Q: What is the target, and where does the binder sit?

A: It is the Shiga toxin A subunit from Erwinia tracheiphila, possibly just one domain of it. The binder, a nanobody, is modelled against a patch of helix, loop and strand. All structures here, and all verdicts on whether binding rises, falls or holds, are computed rather than measured.

Q: The target sequence is MIKAIVFSVMLLPALSPAMTHPCVVIGRSVDMSLVNAMRNDMGIGMKELDMDRTTLELLGQYPLDATFSGWLADKGPTEFVKRKDLLAIYTQDNPVNLIVKHTYFNHKNHKNIFIGSHIVNDEECSIDFGGYIILKREF

The starting nanobody is EVQLVESGGGQVETGGSLRLSCQASGSSFFGLIMAWFRQRPGKEREFVATILVGRGIITYGSSVKGRFTISRDNAKSTVYLQMNSLKPEDTAVYYCYAWQSLFESWGQGTQVTVSS

Predicted structure:
């Protein structure tokens, strides 16, 4: 009697690559928009941050639609810049809204986590900071 | 916040030229809109020139069009105002201005005096 040994080949799902974008870089405008928000809104200065432990995770990229671009243009200094020229900032060069998870530590191993909205295009990483959501605030 | 530092002001004769500089300091951010304004003696602050990010869309105030040129050097975070064919009515304090969607910044100003 020969015992048949059945080898089951288990196909593991391939891990998808992390979503990346050239503007999602520690120490550059996407990161610094949140760092500035912590300073301005929470009184947390850059000296309090352990920036070597900062992480940025791109969660999504959303091309700007015409309604969103128009709304952004209407917030600009229309007194001396024509609306059409403001609108061009938010329509040219493939503008996208980046949704980024920001993780910061202080020097006492306390953690802050935010979700930020960052509008960028092919030429500039600092088109608009759409604000942030607080997920965790230990300091 | 972006801090703006103007330089290049001074005294010049009618028909002369000056180049103003405005350097953004202390930050990697540069305004989406950079502009020059001026305040002439006894007048309200008035628009002189603007340059937008990206394609460099440029607009001039009517009194300076054809005589003044705005430009930017992104690598140096610097905006320039080349002022040619200066007139006594160009005598003013010139202010650098930066706008980024959540904030705006003004320089402290630089005096330009055009003598007859």
């Amino acid at each position: 009697m020969i015992k048949a040994i059945v080898f089951s080949v288990m196909l593991l799902p391939a891990l998808s690559p992390a979503m990346t974008h050239p503007c999602v870089v520690i120490g550059r405008s996407v990161d610094m928009s949140l760092v500035n928000a912590m300073r301005n809104d929470m009184g947390i200065g850059m000296k309090e941050l352990d920036m070597d432990r900062t992480t940025l995770e791109l969660l999504g990229q959303y091309p700007l639609d015409a309604t969103f671009s128009g709304w952004l243009a209407d917030k600009g200094p229309t007194e001396f810049v024509k609306r059409k020229d403001l609108l061009a900032i938010y329509t040219q060069d493939n503008p996208v809204n980046l949704i980024v998870k920001h993780t910061y530590f202080n020097h006492k191993n306390h953690k802050n986590i935010f979700i930020g909205s960052h509008i960028v295009n092919d030429e500039e990483c600092s088109i608009d900071f759409g604000g942030y959501i607080i997920l965790k605030r230990e300091f | 916040e972006v801090q703006l530092v103007e330089s290049g002001g001074g005294q010049v004769e009618t028909g002369g030229s000056l180049r103003l500089s405005c350097q953004a300091s202390g930050s990697s951010f540069f305004g989406l809109i950079m502009a020059w304004f001026r305040q002439r003696p006894g007048k309200e602050r008035e628009f002189v020139a603007t340059i937008l990010v990206g394609r460099g869309i440029i607009t001039y105030g009517s009194s300076v069009k054809g005589r003044f040129t705005i430009s930017r050097d992104n690598a140096k975070s610097t905006v320039y105002l080349q002022m040619n064919s200066l007139k006594p009515e160009d005598t003013a304090v010139y202010y650098c201005y930066a706008w980024q969607s959540l904030f705006e910044s003004w320089g402290q100003g630089t005096q330009v005096t055009v003598s007859s």

Numbering each chain sequentially, without an antibody scheme, what touches what?

A: The binder's Phe37, Phe47, Thr50 and Tyr97 gather around target Phe80. In CDR2, Leu52 covers target Val81, Asp85 and Ile89, while Arg55 reaches target Gln92 and Asp93. CDR1 and CDR3 meet the target's Pro77 loop and the strand around Ile127. This design is the first reference, and each mutant is built on the current reference and compared with it.

Q: What does F29Y/A35P do?

A: It is disfavored by the calculation. In CDR1, Phe29 grazes target Ser29 and Ser126, whereas Tyr29 finds no lasting contact. Pro35 sits more closely against target Phe80 than alanine does, but the binder's Thr50 loses that ring. Proline also removes a backbone hydrogen-bond donor, which may unsettle the nanobody.

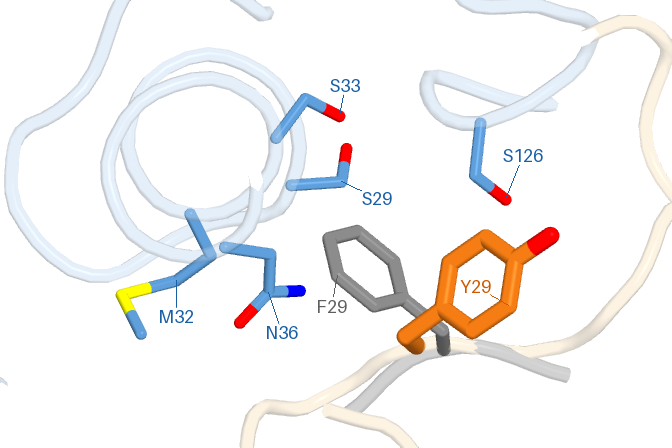
F29Y near target Ser29, Ser33 and Ser126, with the old side chain gray, the new one orange and target residues blue. Each close-up shows one of several predicted models, with close polar atoms joined by dashes; the text goes by what most predictions agree on, which may be fewer bonds.

Q: And S101Y/L102I, in CDR3?

A: The calculation disfavors this pair. Ser101 hydrogen-bonds to target Asp128, while Tyr101 only leans on Asp128 and Phe129. Ile102 loses leucine's faint touch on target Phe129. A small hydroxyl side chain may suit the carboxylate better than a bulky ring.

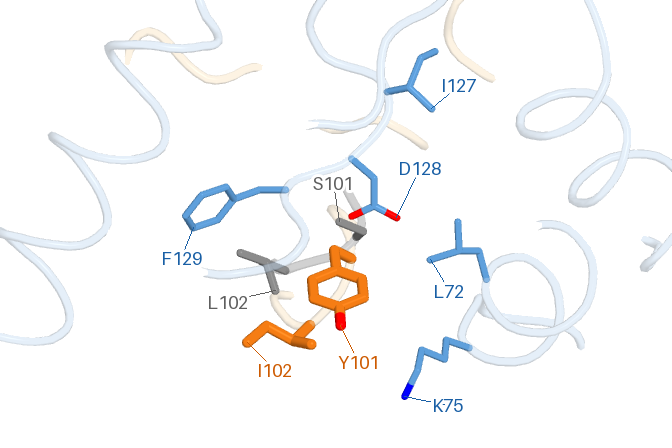
S101Y/L102I beside target Asp128 and Phe129.

Q: How does T50I/R55H fare in CDR2?

A: This mutant is disfavored. Arg55 has a hydrogen bond to target Gln92 and a salt bridge with Asp93; the shorter, mostly neutral histidine makes neither and rests on target Ile89. Ile50 trades target Phe80 for Pro77 and Val81, and the binder's Tyr97 also leaves Phe80. Either loss could matter.

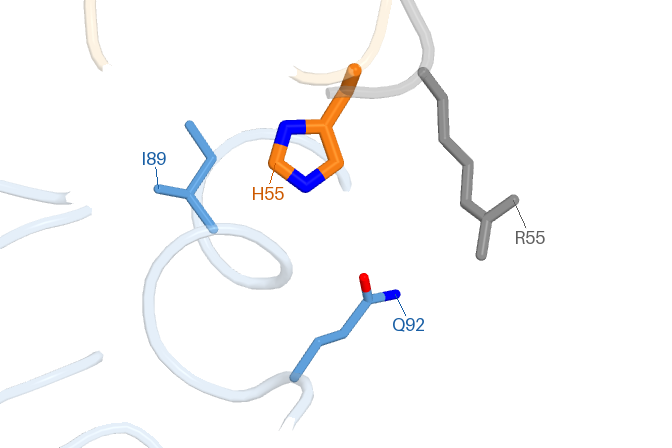
R55H near target Ile89 and Gln92, with the old binder laid onto the new pose.

Q: What about W99K/L102V?

A: The calculation strongly disfavors it. In CDR3, Trp99 lies across target Gly76 and Pro77, but Lys99 keeps only Pro77. Val102 brushes target Phe129 just as leucine does. Suspicion falls on losing the flat indole, which suits the exposed backbone of a glycine-proline stretch.

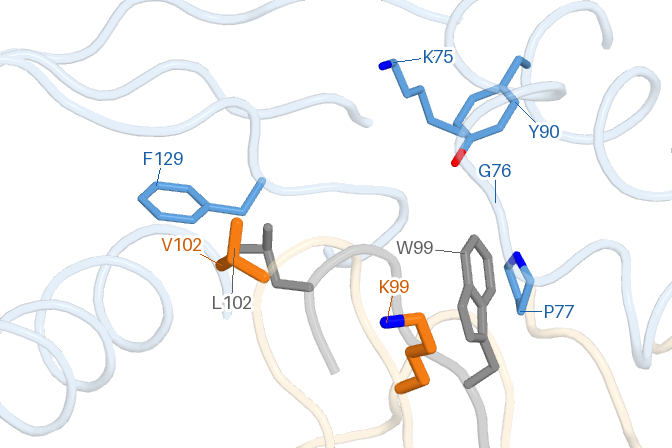
W99K/L102V with target Gly76, Pro77 and Phe129.

Q: How is Y97Q/S101A judged?

A: It comes out disfavored. Gln97 gives up tyrosine's contact with target Phe80, and the binder's Thr50 loses that residue too. Ala101 cannot make serine's hydrogen bond to target Asp128 and meets Leu72 instead. New nonpolar contacts, including binder Leu102 on target Trp71, apparently do not compensate.

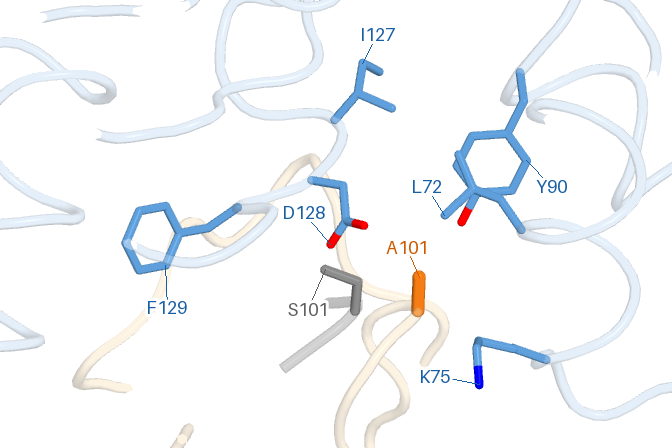
S101A near target Leu72 and Asp128.

Q: What happens with L32Y/W99S?

A: The mutant is disfavored by the calculation. In CDR1, Tyr32 keeps leucine's contact with target Ile127 and adds Ile89, but little Ser99 has no lasting hold where tryptophan covers target Gly76 and Pro77. Uncovering that loop plausibly outweighs any gain.

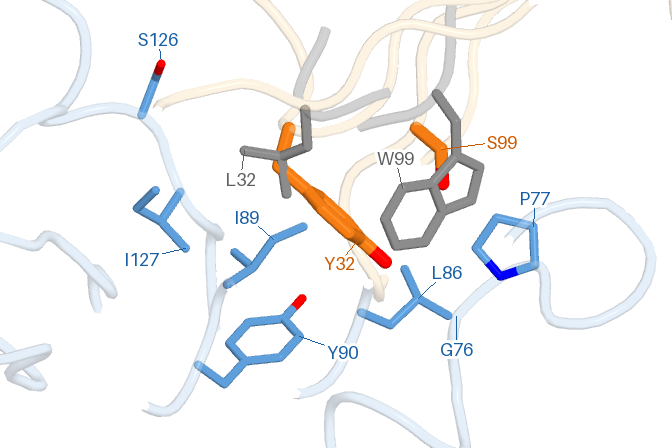
L32Y/W99S with target Gly76, Pro77, Ile89 and Ile127.

Q: And L32P/W99I at the same positions?

A: Those substitutions are also disfavored. Pro32 touches target Ile89 as well as Ile127, while Ile99 retains Pro77 but not Gly76. The binder shifts, forming hydrogen bonds from its Asn74 to target Glu124 and from its Ser101 to the backbone of target Phe129. Greasiness alone seems unable to replace tryptophan, though Pro32 clouds the comparison.

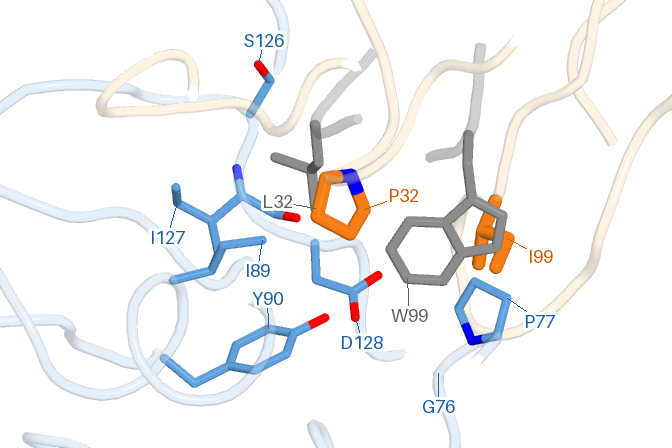
L32P/W99I with target Gly76, Pro77, Ile89 and Ile127.

Q: What comes of L32F/Y97D?

A: It is heavily disfavored. No reliable binding position emerges, so nothing can be said about what replaces Leu32 on target Ile127 or Tyr97 on target Phe80. A negative charge beside that aromatic cluster is a plausible problem, but Phe32 may contribute.

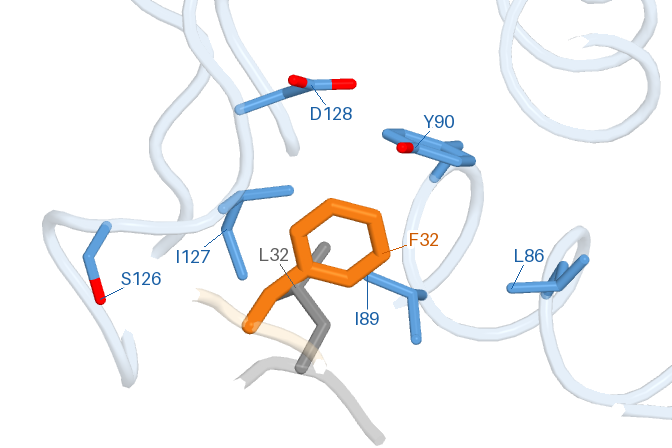
L32F with target Leu86, Ile89 and Ile127.

Q: How about I33L/V53I?

A: The calculation disfavors them. In CDR1, Leu33 meets target Pro77 and Val81 as isoleucine does. In CDR2, Ile53 loses valine's contact with target Ile89 and only skims Glu124. The binder's Thr50 and Tyr97 come off target Phe80, and its Leu52 off Asp85, suggesting that even modest shape changes disturb neighboring packing.

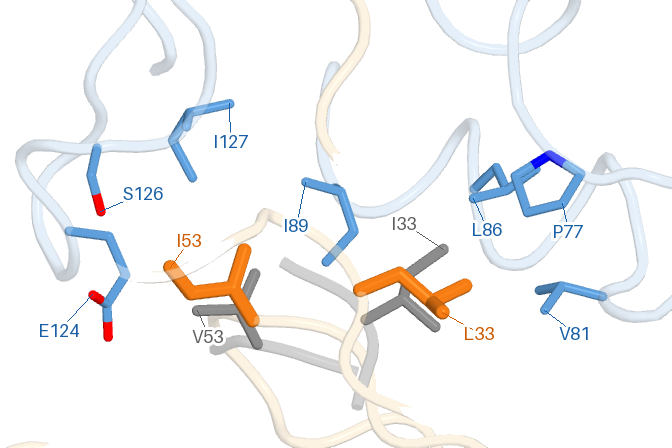
I33L/V53I near target Pro77, Val81, Ile89 and Glu124.

Q: What is the result for A35T/L52M?

A: This pair is strongly disfavored. Met52 reaches the same target residues as leucine: Val81, Asp85 and Ile89. Thr35 loses alanine's light touch on target Phe80, and the binder's Tyr97 slips off it too. Crowding near the ring is possible, but the contacts hardly explain so large a drop.

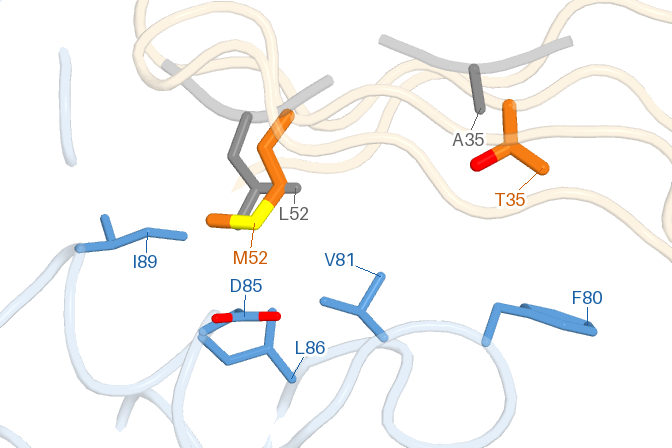
A35T/L52M with target Phe80, Val81, Asp85 and Ile89.

Q: What does I33V/L102G do?

A: It is favored by the calculation and becomes the reference. Where Ile33 contacts target Pro77 and Val81, the smaller Val33 contacts Pro77 and Phe80. Gly102 gives up only a marginal touch on target Phe129. Valine may seat the central ring better, or glycine may relax CDR3; the pairing leaves the credit open.

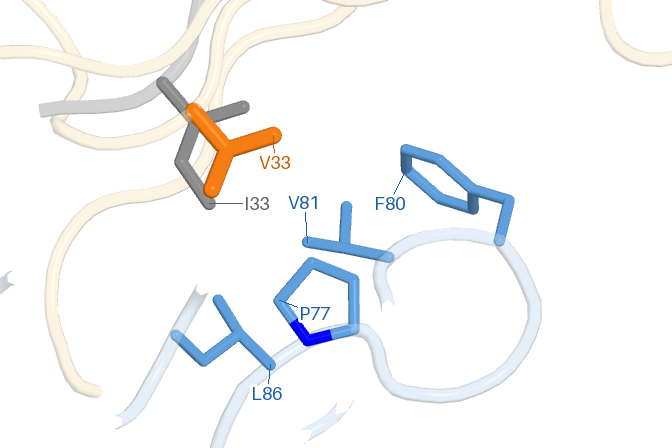
I33V beside target Pro77, Phe80 and Val81.

Q: With those carried forward, how does L52F/I57P fare?

A: The calculation disfavors it by a wide margin. Phe52 adds target Leu86 to leucine's contacts, and Pro57 stays on target Asp85 as isoleucine does. However, the binder's Val33 loses target Pro77 and Phe80, and its Ala35, which rests on Phe80 in the reference, loses it too. A larger ring or a stiffer CDR2 may pry that region apart.

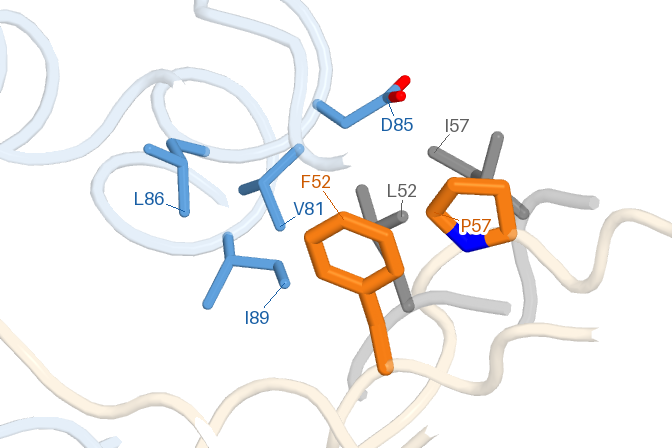
L52F/I57P against target Val81, Asp85, Leu86 and Ile89.

Q: And Q100R/F103R, in CDR3?

A: These substitutions are strongly disfavored. Arg100 keeps glutamine's hydrogen bond to the backbone of target Ser126 and also presses against that residue. Position 103 has no stable target contact before or after. Binder Leu32 loses target Ile89 and Ile127, and binder Val33 loses Pro77, so the long, charged side chains may indirectly displace CDR1.

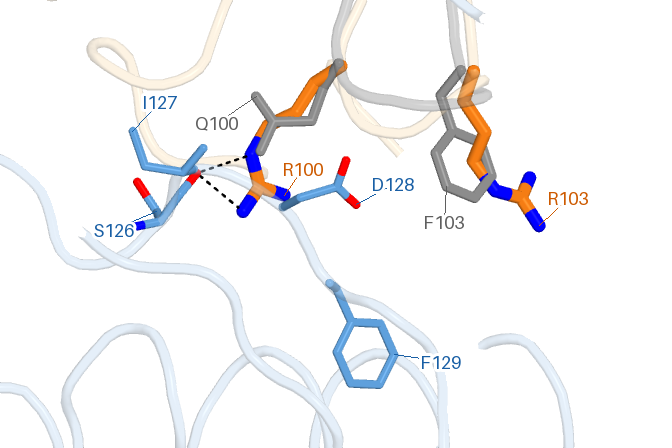
Q100R/F103R near target Ser126, Ile127, Asp128 and Phe129.

Q: What about V33W/W99Q?

A: The calculation sharply disfavors it, and no trustworthy arrangement of the complex appears. In the reference, Val33 fits against target Pro77 and Phe80, and Trp99 covers target Lys75, Gly76 and Pro77. The mutant may overfill the first spot while stripping the second of its ring.

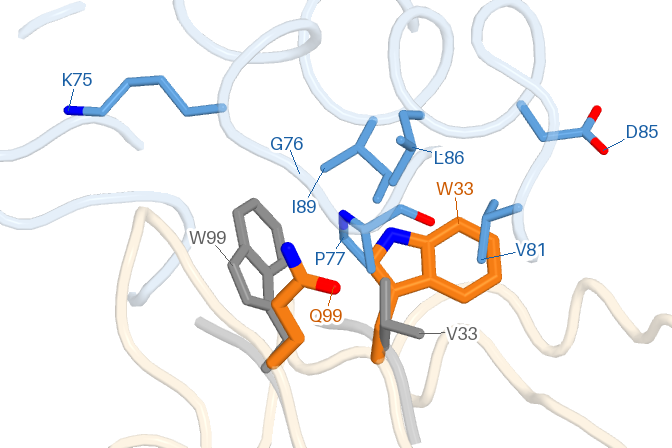
V33W/W99Q near target Lys75, Gly76, Pro77 and Val81, with the mutant laid onto the earlier design's pose.

Q: How is F30I/G31I judged, in CDR1?

A: The calculation favors it, making it the new reference. Neither Phe30 nor Gly31 has a lasting target contact. Ile30 nestles against target Glu124 and Ser126 and hydrogen-bonds to Ser126 through its backbone, while Ile31 stays clear. Binder Phe29 also settles on target Ser126, although binder Gln100 loses its hydrogen bond there. The two branched residues may shape the loop to fit.

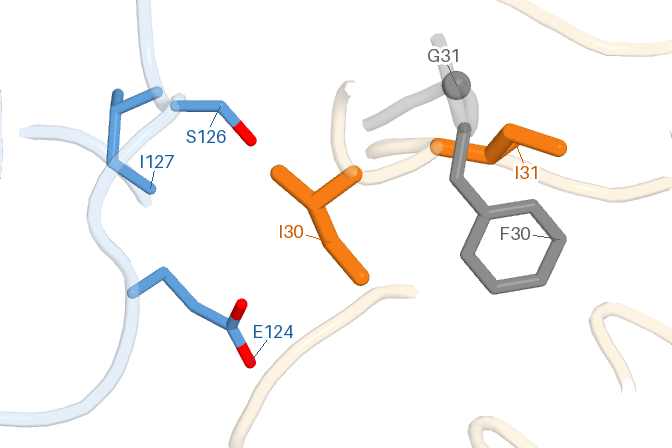
F30I/G31I beside target Glu124, Ser126 and Ile127.

Q: Which design is best overall?

A: The one carrying F30I/G31I/I33V/L102G. The calculation strongly favors it over the start, and its interface is predicted with confidence.

Its sequence is EVQLVESGGGQVETGGSLRLSCQASGSSFIILVMAWFRQRPGKEREFVATILVGRGIITYGSSVKGRFTISRDNAKSTVYLQMNSLKPEDTAVYYCYAWQSGFESWGQGTQVTVSS

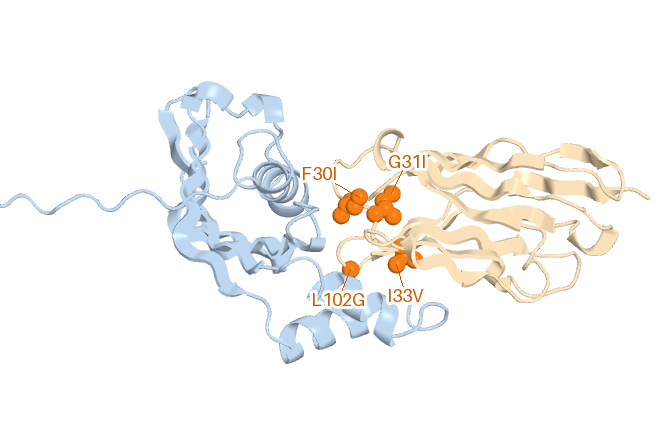
The final complex, with the target pale blue, the binder pale orange and side chains that differ from the start as orange spheres.

Q: What does this target want from a binder?

A: The predictions favor a close-fitting, largely nonpolar cradle for target Phe80, made of binder Val33, Ala35, Phe37, Phe47, Thr50 and Tyr97, with small residues at 33 and 35 and an aromatic ring at 97. They favor the broad face of Trp99 over target Gly76 and Pro77, and medium aliphatic side chains, Leu32, Leu52, Val53 and Ile57, along the target helix bearing Asp85 and Ile89.

At the edges, they favor a long cation, Arg55, for target Gln92 and Asp93, and Phe29 and Ile30 against target Ser126, while glycine serves at binder position 102. Disfavored mutants include those that replace Trp99 or Tyr97, add bulk at 33, 35 or 52, or put arginines at 100 and 103. Because every substitution comes paired, these preferences are inferences, but extra contacts repeatedly fail to help when the packing around target Phe80 and Pro77 is lost.